# Mutating an antibody against a CPCC domain protein

The target is the cysteine-rich CPCC domain-containing protein from Methylobacterium.

Target sequence: MGQNRTSTEGASRKVTFLGRGLGLRSPTKLTLLVCPLCSQRNGDRMAEKGVCEWCAYEPAERDEEPFGTER

Starting antibody Fv, numbered sequentially along each chain: VH: QVQLVQSGAEVKKPGASVKVSCKGSGYTFTKRFMHWVRQAPGQRLEWIGEILPKSGKPYYNQKFKGRVTLTVDISASTAYMELSSLRSEDTAVYYCARYYHSFRTYSGFDVWGQGTLVTVSS VL: DVVMTQSPLSLPVTPGEPASISCRSSQSLVDSYESYYFNWYLQKPGQSPQLLIYGVSNRASGVPDRFSGSGSGTDFTLKISRVEAEDVGVYYCMQGNKDQDTFGQGTKVEIK

Backbone model:
Amino acid sequence: MGQNRTSTEGASRKVTFLGRGLGLRSPTKLTLLVCPLCSQRNGDRMAEKGVCEWCAYEPAERDEEPFGTER
Amino acid sequence: QVQLVQSGAEVKKPGASVKVSCKGSGYTFTKRFMHWVRQAPGQRLEWIGEILPKSGKPYYNQKFKGRVTLTVDISASTAYMELSSLRSEDTAVYYCARYYHSFRTYSGFDVWGQGTLVTVSS
Amino acid sequence: DVVMTQSPLSLPVTPGEPASISCRSSQSLVDSYESYYFNWYLQKPGQSPQLLIYGVSNRASGVPDRFSGSGSGTDFTLKISRVEAEDVGVYYCMQGNKDQDTFGQGTKVEIK
Repeated sequence: MGQNRTSTEGASRKVTFLGRGLGLRSPTKLTLLVCPLCSQRNGDRMAEKGVCEWCAYEPAERDEEPFGTER
Repeated sequence: QVQLVQSGAEVKKPGASVKVSCKGSGYTFTKRFMHWVRQAPGQRLEWIGEILPKSGKPYYNQKFKGRVTLTVDISASTAYMELSSLRSEDTAVYYCARYYHSFRTYSGFDVWGQGTLVTVSS
Repeated sequence: DVVMTQSPLSLPVTPGEPASISCRSSQSLVDSYESYYFNWYLQKPGQSPQLLIYGVSNRASGVPDRFSGSGSGTDFTLKISRVEAEDVGVYYCMQGNKDQDTFGQGTKVEIK
């Protein structure tokens, strides 16, 4: 069981990108909390856009994995 | 020198469309959001929307939904704002502005274009 | 939408005297990481806006130290310790924390 509980478990699930970063995936969007490229935390507004506010990186959907996926 | 240079003033009739260009230079165009802001005579600044040049993905102020289109031409380092179905209340100076942030603290519109006056009159 | 309300809207000042501009947001601006994307811009007559203060209290490059910003939550203040003739123009607060960027109405600072 690799999935940690969060206050939002019922609405979305935690994901990583090839073992890096942190996002919240819902059926309609990705909220990018931590950039998988530069490791910086996003502010709330940019997180809702799914883009790193620091380096403008957009995570590839093909790299997305459930949180806790072994690499 | 970071610069944003906009296209010239335009006079339009109601119902027409206008397309304003904004050419960026002196920085990596694809690494910064480009924003559009307008200012009608005597009024406050009003945010229109933003676009991430690398993906071309736009985000719009809902007030303008359906009438505004933001695009980019990466090879020309140029952003465009097109506003359709013009009304007299769309008469304003239209600005492009670069969104810039530094580590943890600096987040704002640090470079603005010179502005493009769009006049909508019959 | 977050509504930003400035006061006063008109501020005639005597050179050398202090000035203070208030900006209030309709909702708290702090994000989950307690960061503020709250800025002040100055638009001098006939010019594009220019960034004056970012992140509530940090002066942009080249801005004199007579300008200072403060505030938190919903209440923010810009102070000019000694107004100079070159400080005339319209001052706008702006929030970038929530949804869409929104600006205050502007405060016109002019020499009386």

All structures and binding effects here come from computation, not measurement.

## Trial 1: heavy-chain F103G

Problem. What happens when F103G removes an aromatic ring from CDR-H3?

Solution. Predicted binding is about unchanged, and the starting design remains the parent. That design cannot be placed reliably on the target, so the ring's role is unknown. Heavy-chain Gly103 only grazes target Trp54.

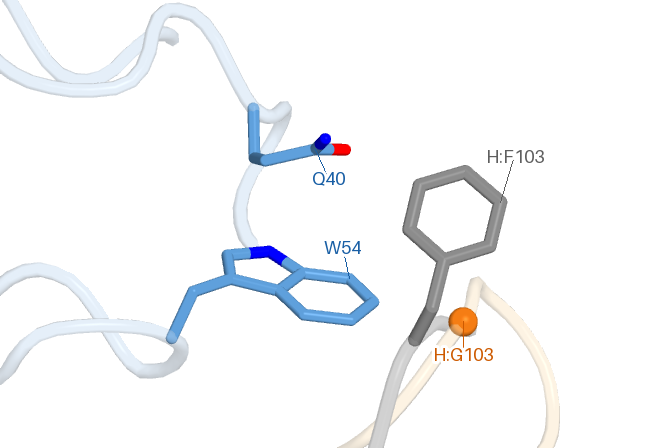
Heavy-chain F103G, with the old side chain gray, the new one orange, and target Gln40 and Trp54 blue. Each close-up shows one of several predicted models, with close polar atoms joined by dashes; a bond that most other predictions lack is treated as absent in the text.

## Trial 2: heavy-chain E50Q

Problem. E50Q turns a CDR-H2 acid into a neutral amide. How does it fare?

Solution. It comes out behind in the prediction and is dropped. Neither version has a dependable pose, so contacts cannot explain why.

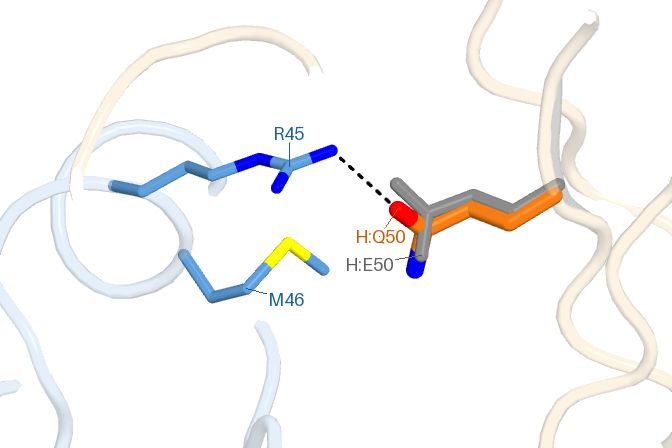
Heavy-chain E50Q with target Arg45 and Met46, the parent overlaid on the new pose.

## Trial 3: heavy-chain L52M, Y59Q, F103P and light-chain D101W

Problem. What follows from combining L52M and Y59Q in CDR-H2, F103P in CDR-H3 and D101W in CDR-L3?

Solution. The set is predicted to diminish binding, and the parent stays. Placement remains uncertain, and no single mutation can be blamed.

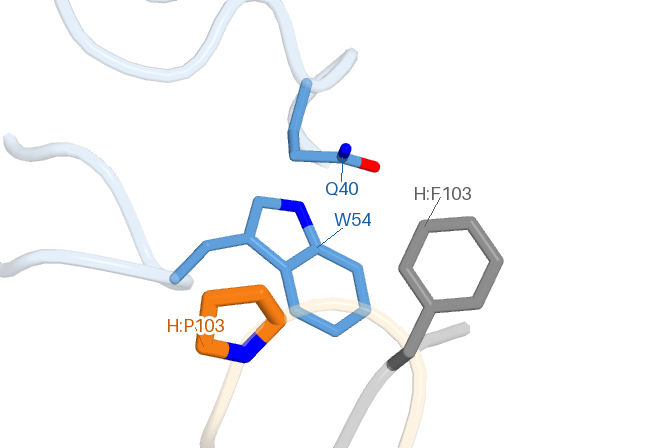
Heavy-chain F103P with target Gln40 and Trp54.

## Trial 4: light-chain D31S

Problem. Does it matter if D31S takes a negative charge out of CDR-L1?

Solution. The variant falls behind in the prediction and is discarded. With no trustworthy pose before or after, the cause is unclear.

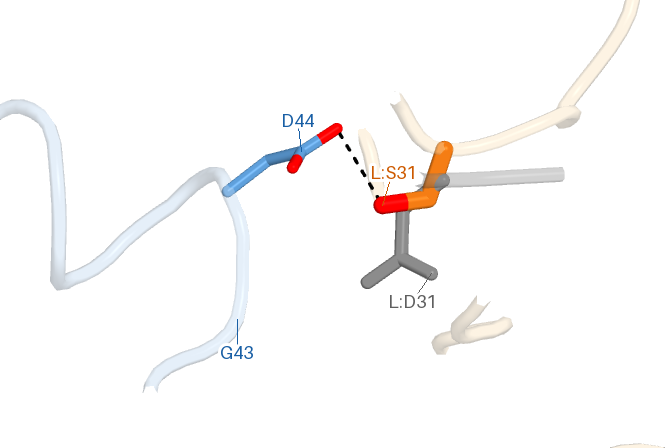
Light-chain D31S with target Gly43 and Asp44.

## Trial 5: heavy-chain H101S, R104G and light-chain Y33N, N97L

Problem. H101S and R104G shrink side chains in CDR-H3, Y33N shrinks one in CDR-L1, and N97L makes CDR-L3 more hydrophobic. What results?

Solution. Together they are predicted to boost binding greatly, and this design becomes the parent. A well-defined pose appears. Heavy-chain Ser101 rests against target Trp54, and heavy-chain Gly104 brushes target Gln40 and Trp54. Light-chain Asn33 lies along target Arg41 and hydrogen-bonds to the backbone of target Asn42, while light-chain Leu97 just reaches target Arg45. Smaller side chains may let the target's loops come closer, but no mutation can be credited individually.

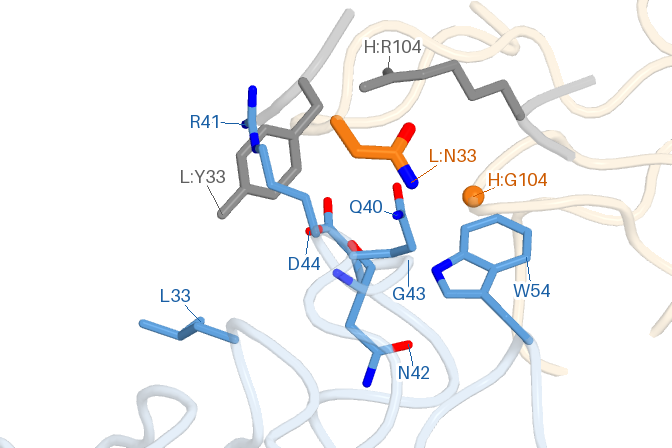
Light-chain Y33N and heavy-chain R104G with target Gln40, Arg41, Asn42 and Trp54.

## Trial 6: light-chain S32Q

Problem. S32Q lengthens a polar side chain in CDR-L1. What is the effect?

Solution. The mutation is predicted to diminish binding and is not kept. Light-chain Ser32 hydrogen-bonds through its backbone to target Arg41 and Asp44, and through its hydroxyl to Asp44. Glutamine still bonds to Asp44 and reaches the backbone of target Asn42, but serine's backbone bonds vanish, as does heavy-chain packing against target Ala56 and Glu58. The extra length probably shifts a close fit.

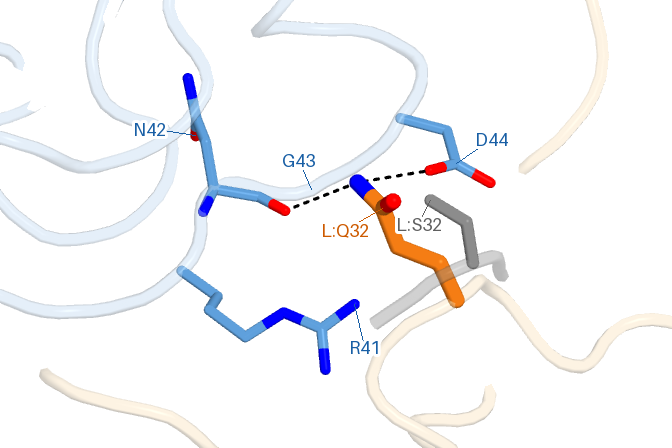
Light-chain S32Q with target Arg41, Asn42 and Asp44.

## Trial 7: heavy-chain F33I, Y59R, G104P and light-chain Y37N

Problem. How does the parent respond to F33I in CDR-H1, Y59R in CDR-H2, G104P in CDR-H3 and Y37N in CDR-L1?

Solution. The variant comes out far behind in the prediction and is dropped. In the parent, heavy-chain Phe33 nestles among target Met46, Val51, Glu53 and Ala56, heavy-chain Tyr59 leans on target Lys49, and light-chain Tyr37 hydrogen-bonds to target Glu53. Afterward, no reliable pose remains. Losing these rings could be responsible, as could a rigid proline near target Gln40 and Trp54.

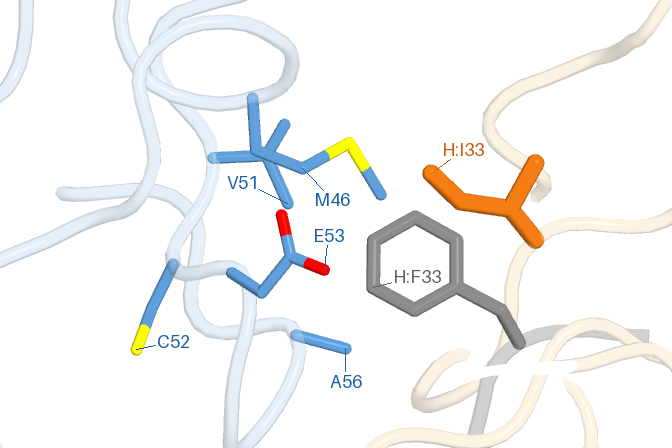
Heavy-chain F33I with target Met46, Val51, Glu53 and Ala56.

## Trial 8: heavy-chain Y59L and G104D

Problem. What if Y59L puts leucine in CDR-H2 while G104D adds an acid to CDR-H3?

Solution. The pair is predicted to diminish binding sharply, so the parent stands. The antibody can no longer be placed with confidence. Leucine lacks the flat face that tyrosine offers target Lys49, and aspartate may crowd target Gln40 and Trp54, which glycine only skims. Either could account for the loss.

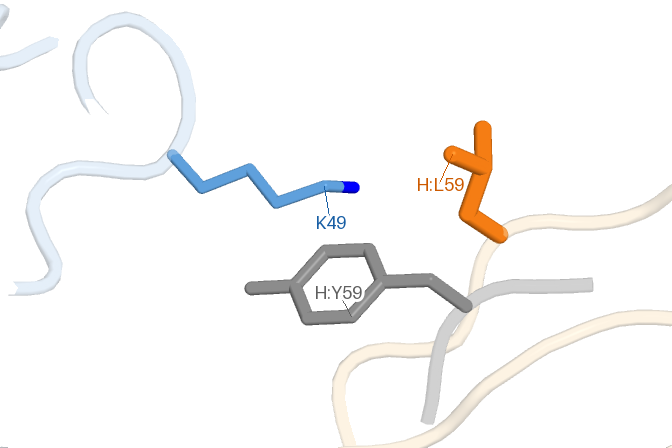
Heavy-chain Y59L with target Lys49.

## Trial 9: heavy-chain S55A

Problem. S55A deletes a hydroxyl in CDR-H2. Where does the variant land?

Solution. It lands behind the parent in the prediction and is set aside. Heavy-chain Ser55 hydrogen-bonds to target Glu58, whereas alanine hardly meets it, and heavy-chain Leu52 loses contact with that glutamate too. A looser hold around Glu58 is a plausible cause.

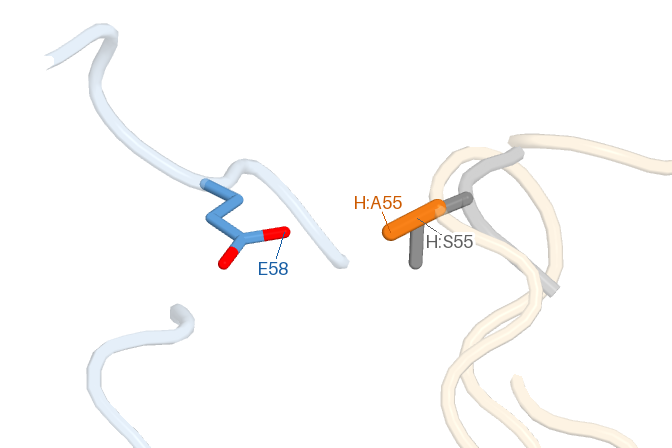
Heavy-chain S55A with target Glu58.

## Trial 10: heavy-chain T30N and L52F

Problem. What do T30N in CDR-H1 and L52F in CDR-H2 do together?

Solution. The prediction is roughly level, and the parent is retained. Heavy-chain Asn30 gives up threonine's faint contact with target Ala56, while heavy-chain Phe52 covers target Val51 and Glu58 as leucine does. New packing elsewhere, against target Lys49 and Asn42, may offset lost packing at Ala56 and the lost bond between heavy-chain Ser55 and target Glu58.

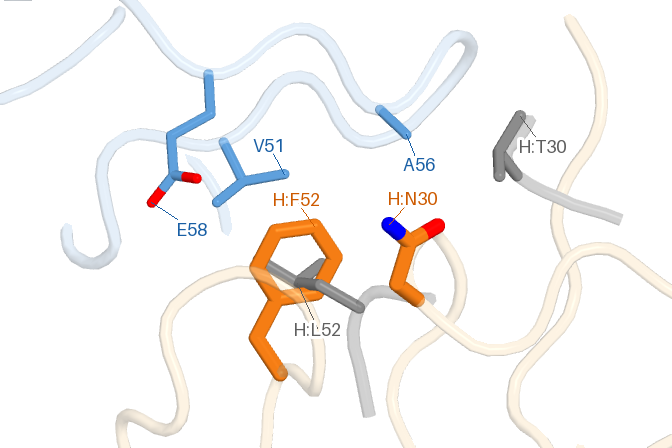
Heavy-chain L52F and T30N with target Val51, Ala56 and Glu58.

## Trial 11: heavy-chain E50Q and light-chain K98Q

Problem. E50Q in CDR-H2 and K98Q in CDR-L3 replace opposite charges with glutamine. How does the pair compare with the parent?

Solution. It comes out ahead in the prediction, and both mutations carry forward. Heavy-chain Glu50 forms salt bridges with target Arg45 and Lys49, whereas glutamine makes a hydrogen bond to Arg45. Light-chain position 98 keeps its backbone bond to that arginine. Heavy-chain Leu52 gains contact with target Ala56, and heavy-chain Ser55 loses its bond to target Glu58.

Removing a lysine near the positive Arg45 may ease repulsion. However, E50Q alone was tried only on a different parent, in trial 2, so its setback there does not establish which mutation helps here.

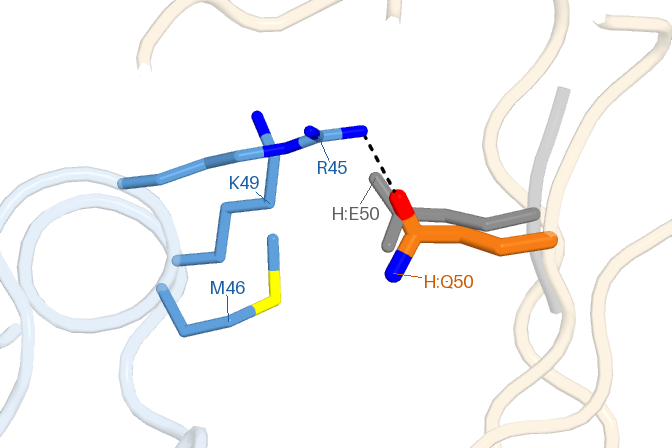
Heavy-chain E50Q with target Arg45, Met46 and Lys49.

## Trial 12: light-chain S32R and N33W

Problem. What comes of enlarging neighboring CDR-L1 residues with S32R and N33W?

Solution. Predicted binding diminishes greatly, and the parent stays. Light-chain Arg32 forms salt bridges with target Asp44 and Glu48 and touches target Leu33, but lacks serine's backbone bond to Asp44. Light-chain Trp33 keeps asparagine's contacts except the hydrogen bond to target Arg41. Heavy-chain Leu52 also parts from target Glu58. CDR-L1 seems to need compact hydrogen-bonding residues more than added salt bridges.

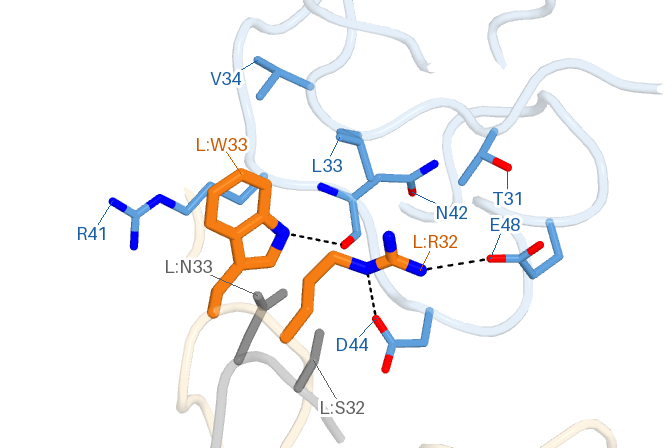
Light-chain S32R and N33W with target Leu33, Arg41, Asn42, Asp44 and Glu48.

## Trial 13: heavy-chain S55V and light-chain Y37R

Problem. S55V puts a branched hydrophobic residue in CDR-H2, and Y37R puts a positive charge in CDR-L1. What is the outcome?

Solution. The variant comes out behind in the prediction and is dropped. Light-chain Tyr37 both presses against target Glu53 and hydrogen-bonds to it, while arginine substitutes a salt bridge. Heavy-chain Val55, like serine in this parent, only grazes target Glu58. CDR-L1 gains contacts, but heavy-chain packing against target Val51, Ala56 and Glu58 is reduced, suggesting an unfavorable shift that either mutation could cause.

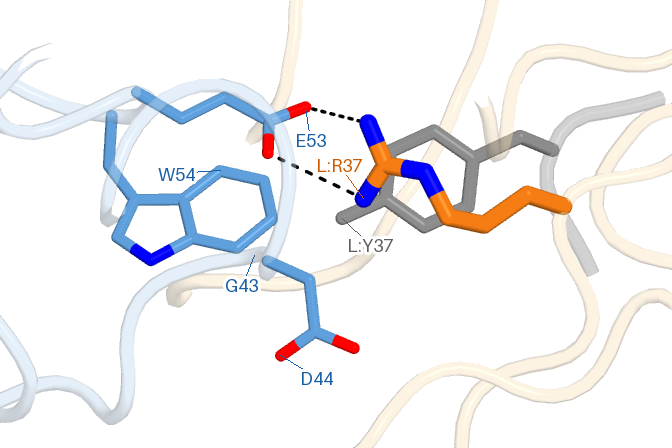
Light-chain Y37R with target Gly43, Asp44, Glu53 and Trp54.

## Trial 14: heavy-chain Y59K

Problem. How does Y59K in CDR-H2 fare on its own?

Solution. It is predicted to diminish binding severely and is rejected. Heavy-chain Tyr59 lies against target Lys49, and with lysine in its place the pose becomes uncertain. Loss of the ring is a likely cause, consistent with the glutamine, arginine and leucine variants, although those carry other mutations. Repulsion between the lysines may add to it.

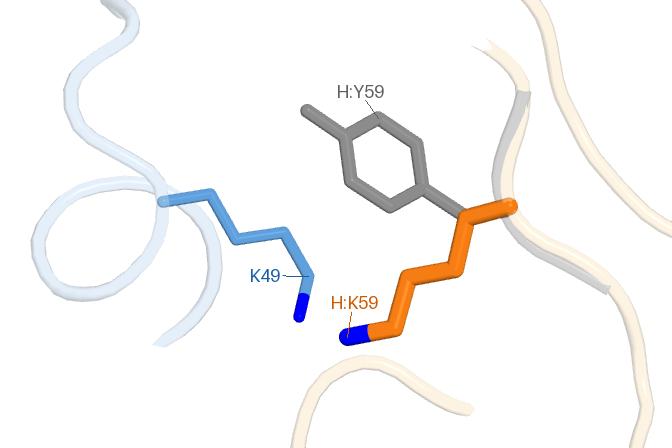
Heavy-chain Y59K with target Lys49, the variant overlaid on the parent's pose.

## Trial 15: light-chain Q100P

Problem. What happens when Q100P introduces proline into CDR-L3?

Solution. The mutation is predicted to boost binding, giving a new parent. Light-chain Gln100 scarcely reaches target Arg45, and proline has no lasting target contact, so the effect appears indirect, perhaps through a stiffer loop. Heavy-chain Gln50 exchanges its bond to Arg45 for one to target Lys49 and settles against target Met46. Heavy-chain Pro53 takes over from Leu52 in contacting target Ala56, while heavy-chain Lys57 loses a salt bridge with target Glu58.

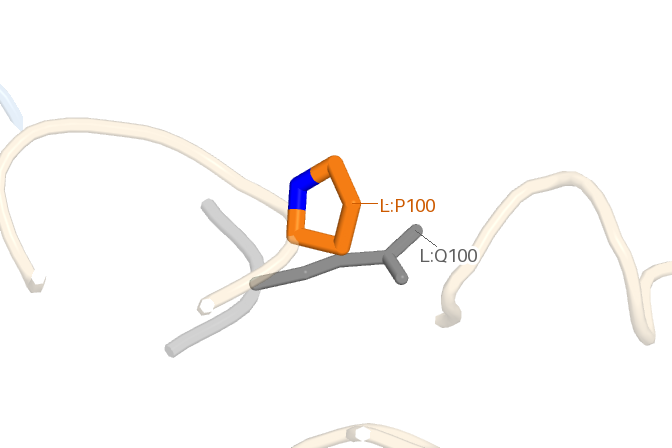
Light-chain Q100P, with no target residue near enough to draw.

## Trial 16: heavy-chain Y59W

Problem. Y59W gives CDR-H2 a larger aromatic side chain. Does the prediction move?

Solution. The two designs are predicted to bind about equally, so tyrosine stays. Tryptophan preserves the contact with target Lys49 and extends to target Val51, which heavy-chain Leu52 releases. Contact with target Ala56 passes back to that leucine, and heavy-chain Lys57 regains its salt bridge. These exchanges seem to balance, supporting the idea that either ring suits this position.

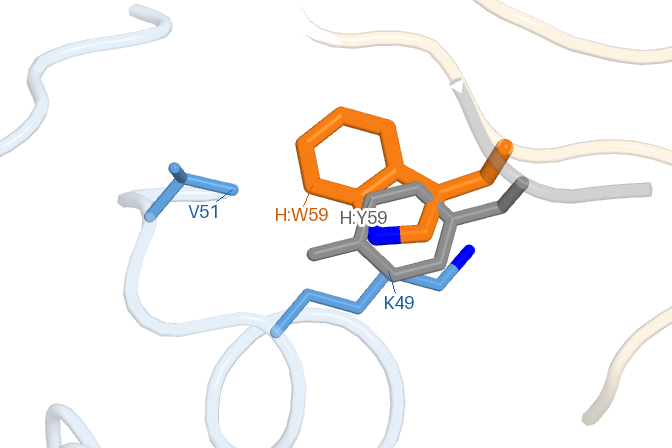
Heavy-chain Y59W with target Lys49 and Val51.

## Trial 17: heavy-chain P53N, F103S and light-chain D31S, D99L

Problem. What is the combined effect of P53N in CDR-H2, F103S in CDR-H3, D31S in CDR-L1 and D99L in CDR-L3?

Solution. The set comes out far behind in the prediction and is not adopted. In the parent, light-chain Asp99 forms salt bridges with target Arg45 and Lys49, and light-chain Asp31 sits against target Asp44 despite their like charges. Heavy-chain Pro53 meets target Ala56, and heavy-chain Phe103 skims target Gln40. The variant has no dependable pose. Leucine cannot replace the salt bridges, which makes D99L a suspect, but its effect is not isolated.

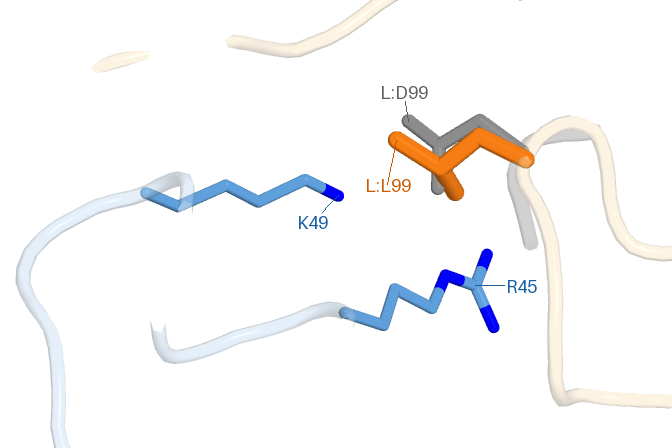
Light-chain D99L with target Arg45 and Lys49, the variant overlaid on the parent's pose.

## The resulting design

The best design overall comes from trial 15 and is far ahead of the start in the prediction. It carries heavy-chain E50Q, H101S and R104G, with light-chain Y33N, N97L, K98Q and Q100P.

Final sequence: VH: QVQLVQSGAEVKKPGASVKVSCKGSGYTFTKRFMHWVRQAPGQRLEWIGQILPKSGKPYYNQKFKGRVTLTVDISASTAYMELSSLRSEDTAVYYCARYYSSFGTYSGFDVWGQGTLVTVSS VL: DVVMTQSPLSLPVTPGEPASISCRSSQSLVDSNESYYFNWYLQKPGQSPQLLIYGVSNRASGVPDRFSGSGSGTDFTLKISRVEAEDVGVYYCMQGLQDPDTFGQGTKVEIK

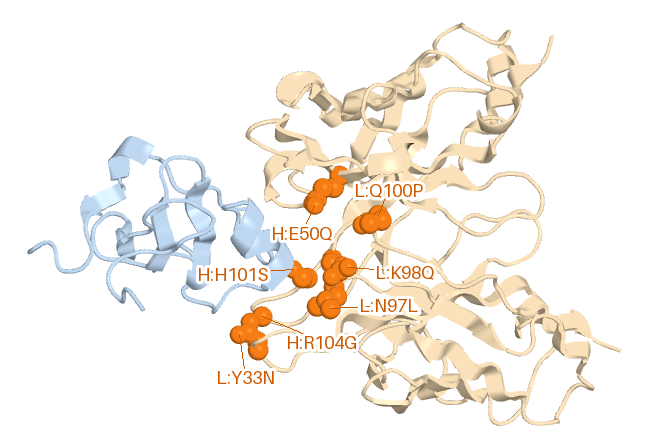
The final complex, with the target pale blue, the binder pale orange and the side chains that differ from the start as orange spheres.

## What this target wants from a binder

At the target's helical Arg45 and Lys49, the predictions favor a mix of acids, amides and a ring. Light-chain Asp99 and Asp101 supply salt bridges, heavy-chain Gln50 a hydrogen bond, and tyrosine or tryptophan at heavy-chain 59 a flat surface. Proline is favored at light-chain 100, between the acids.

Along target Arg41 to Asp44, they favor compact polar residues, light-chain Ser32 and Asn33. Near target Trp54, the preferred design has small residues at heavy-chain 101 and 104, and heavy-chain Arg32 bonds to the target backbone. Target Glu53 takes hydrogen bonds from heavy-chain Tyr99 and light-chain Tyr37. Heavy-chain Phe33, Leu52 and Pro53 cover the hydrophobic patch of target Met46, Val51 and Ala56, and heavy-chain Ser55 offers a hydroxyl to target Glu58.

The predictions argue against longer side chains at light-chain 32, lysine at heavy-chain 59 and alanine at heavy-chain 55. On the less certain evidence of combined mutations, they also discourage removing the interface's aromatic rings or light-chain Asp99, and trading close packing for a new salt bridge.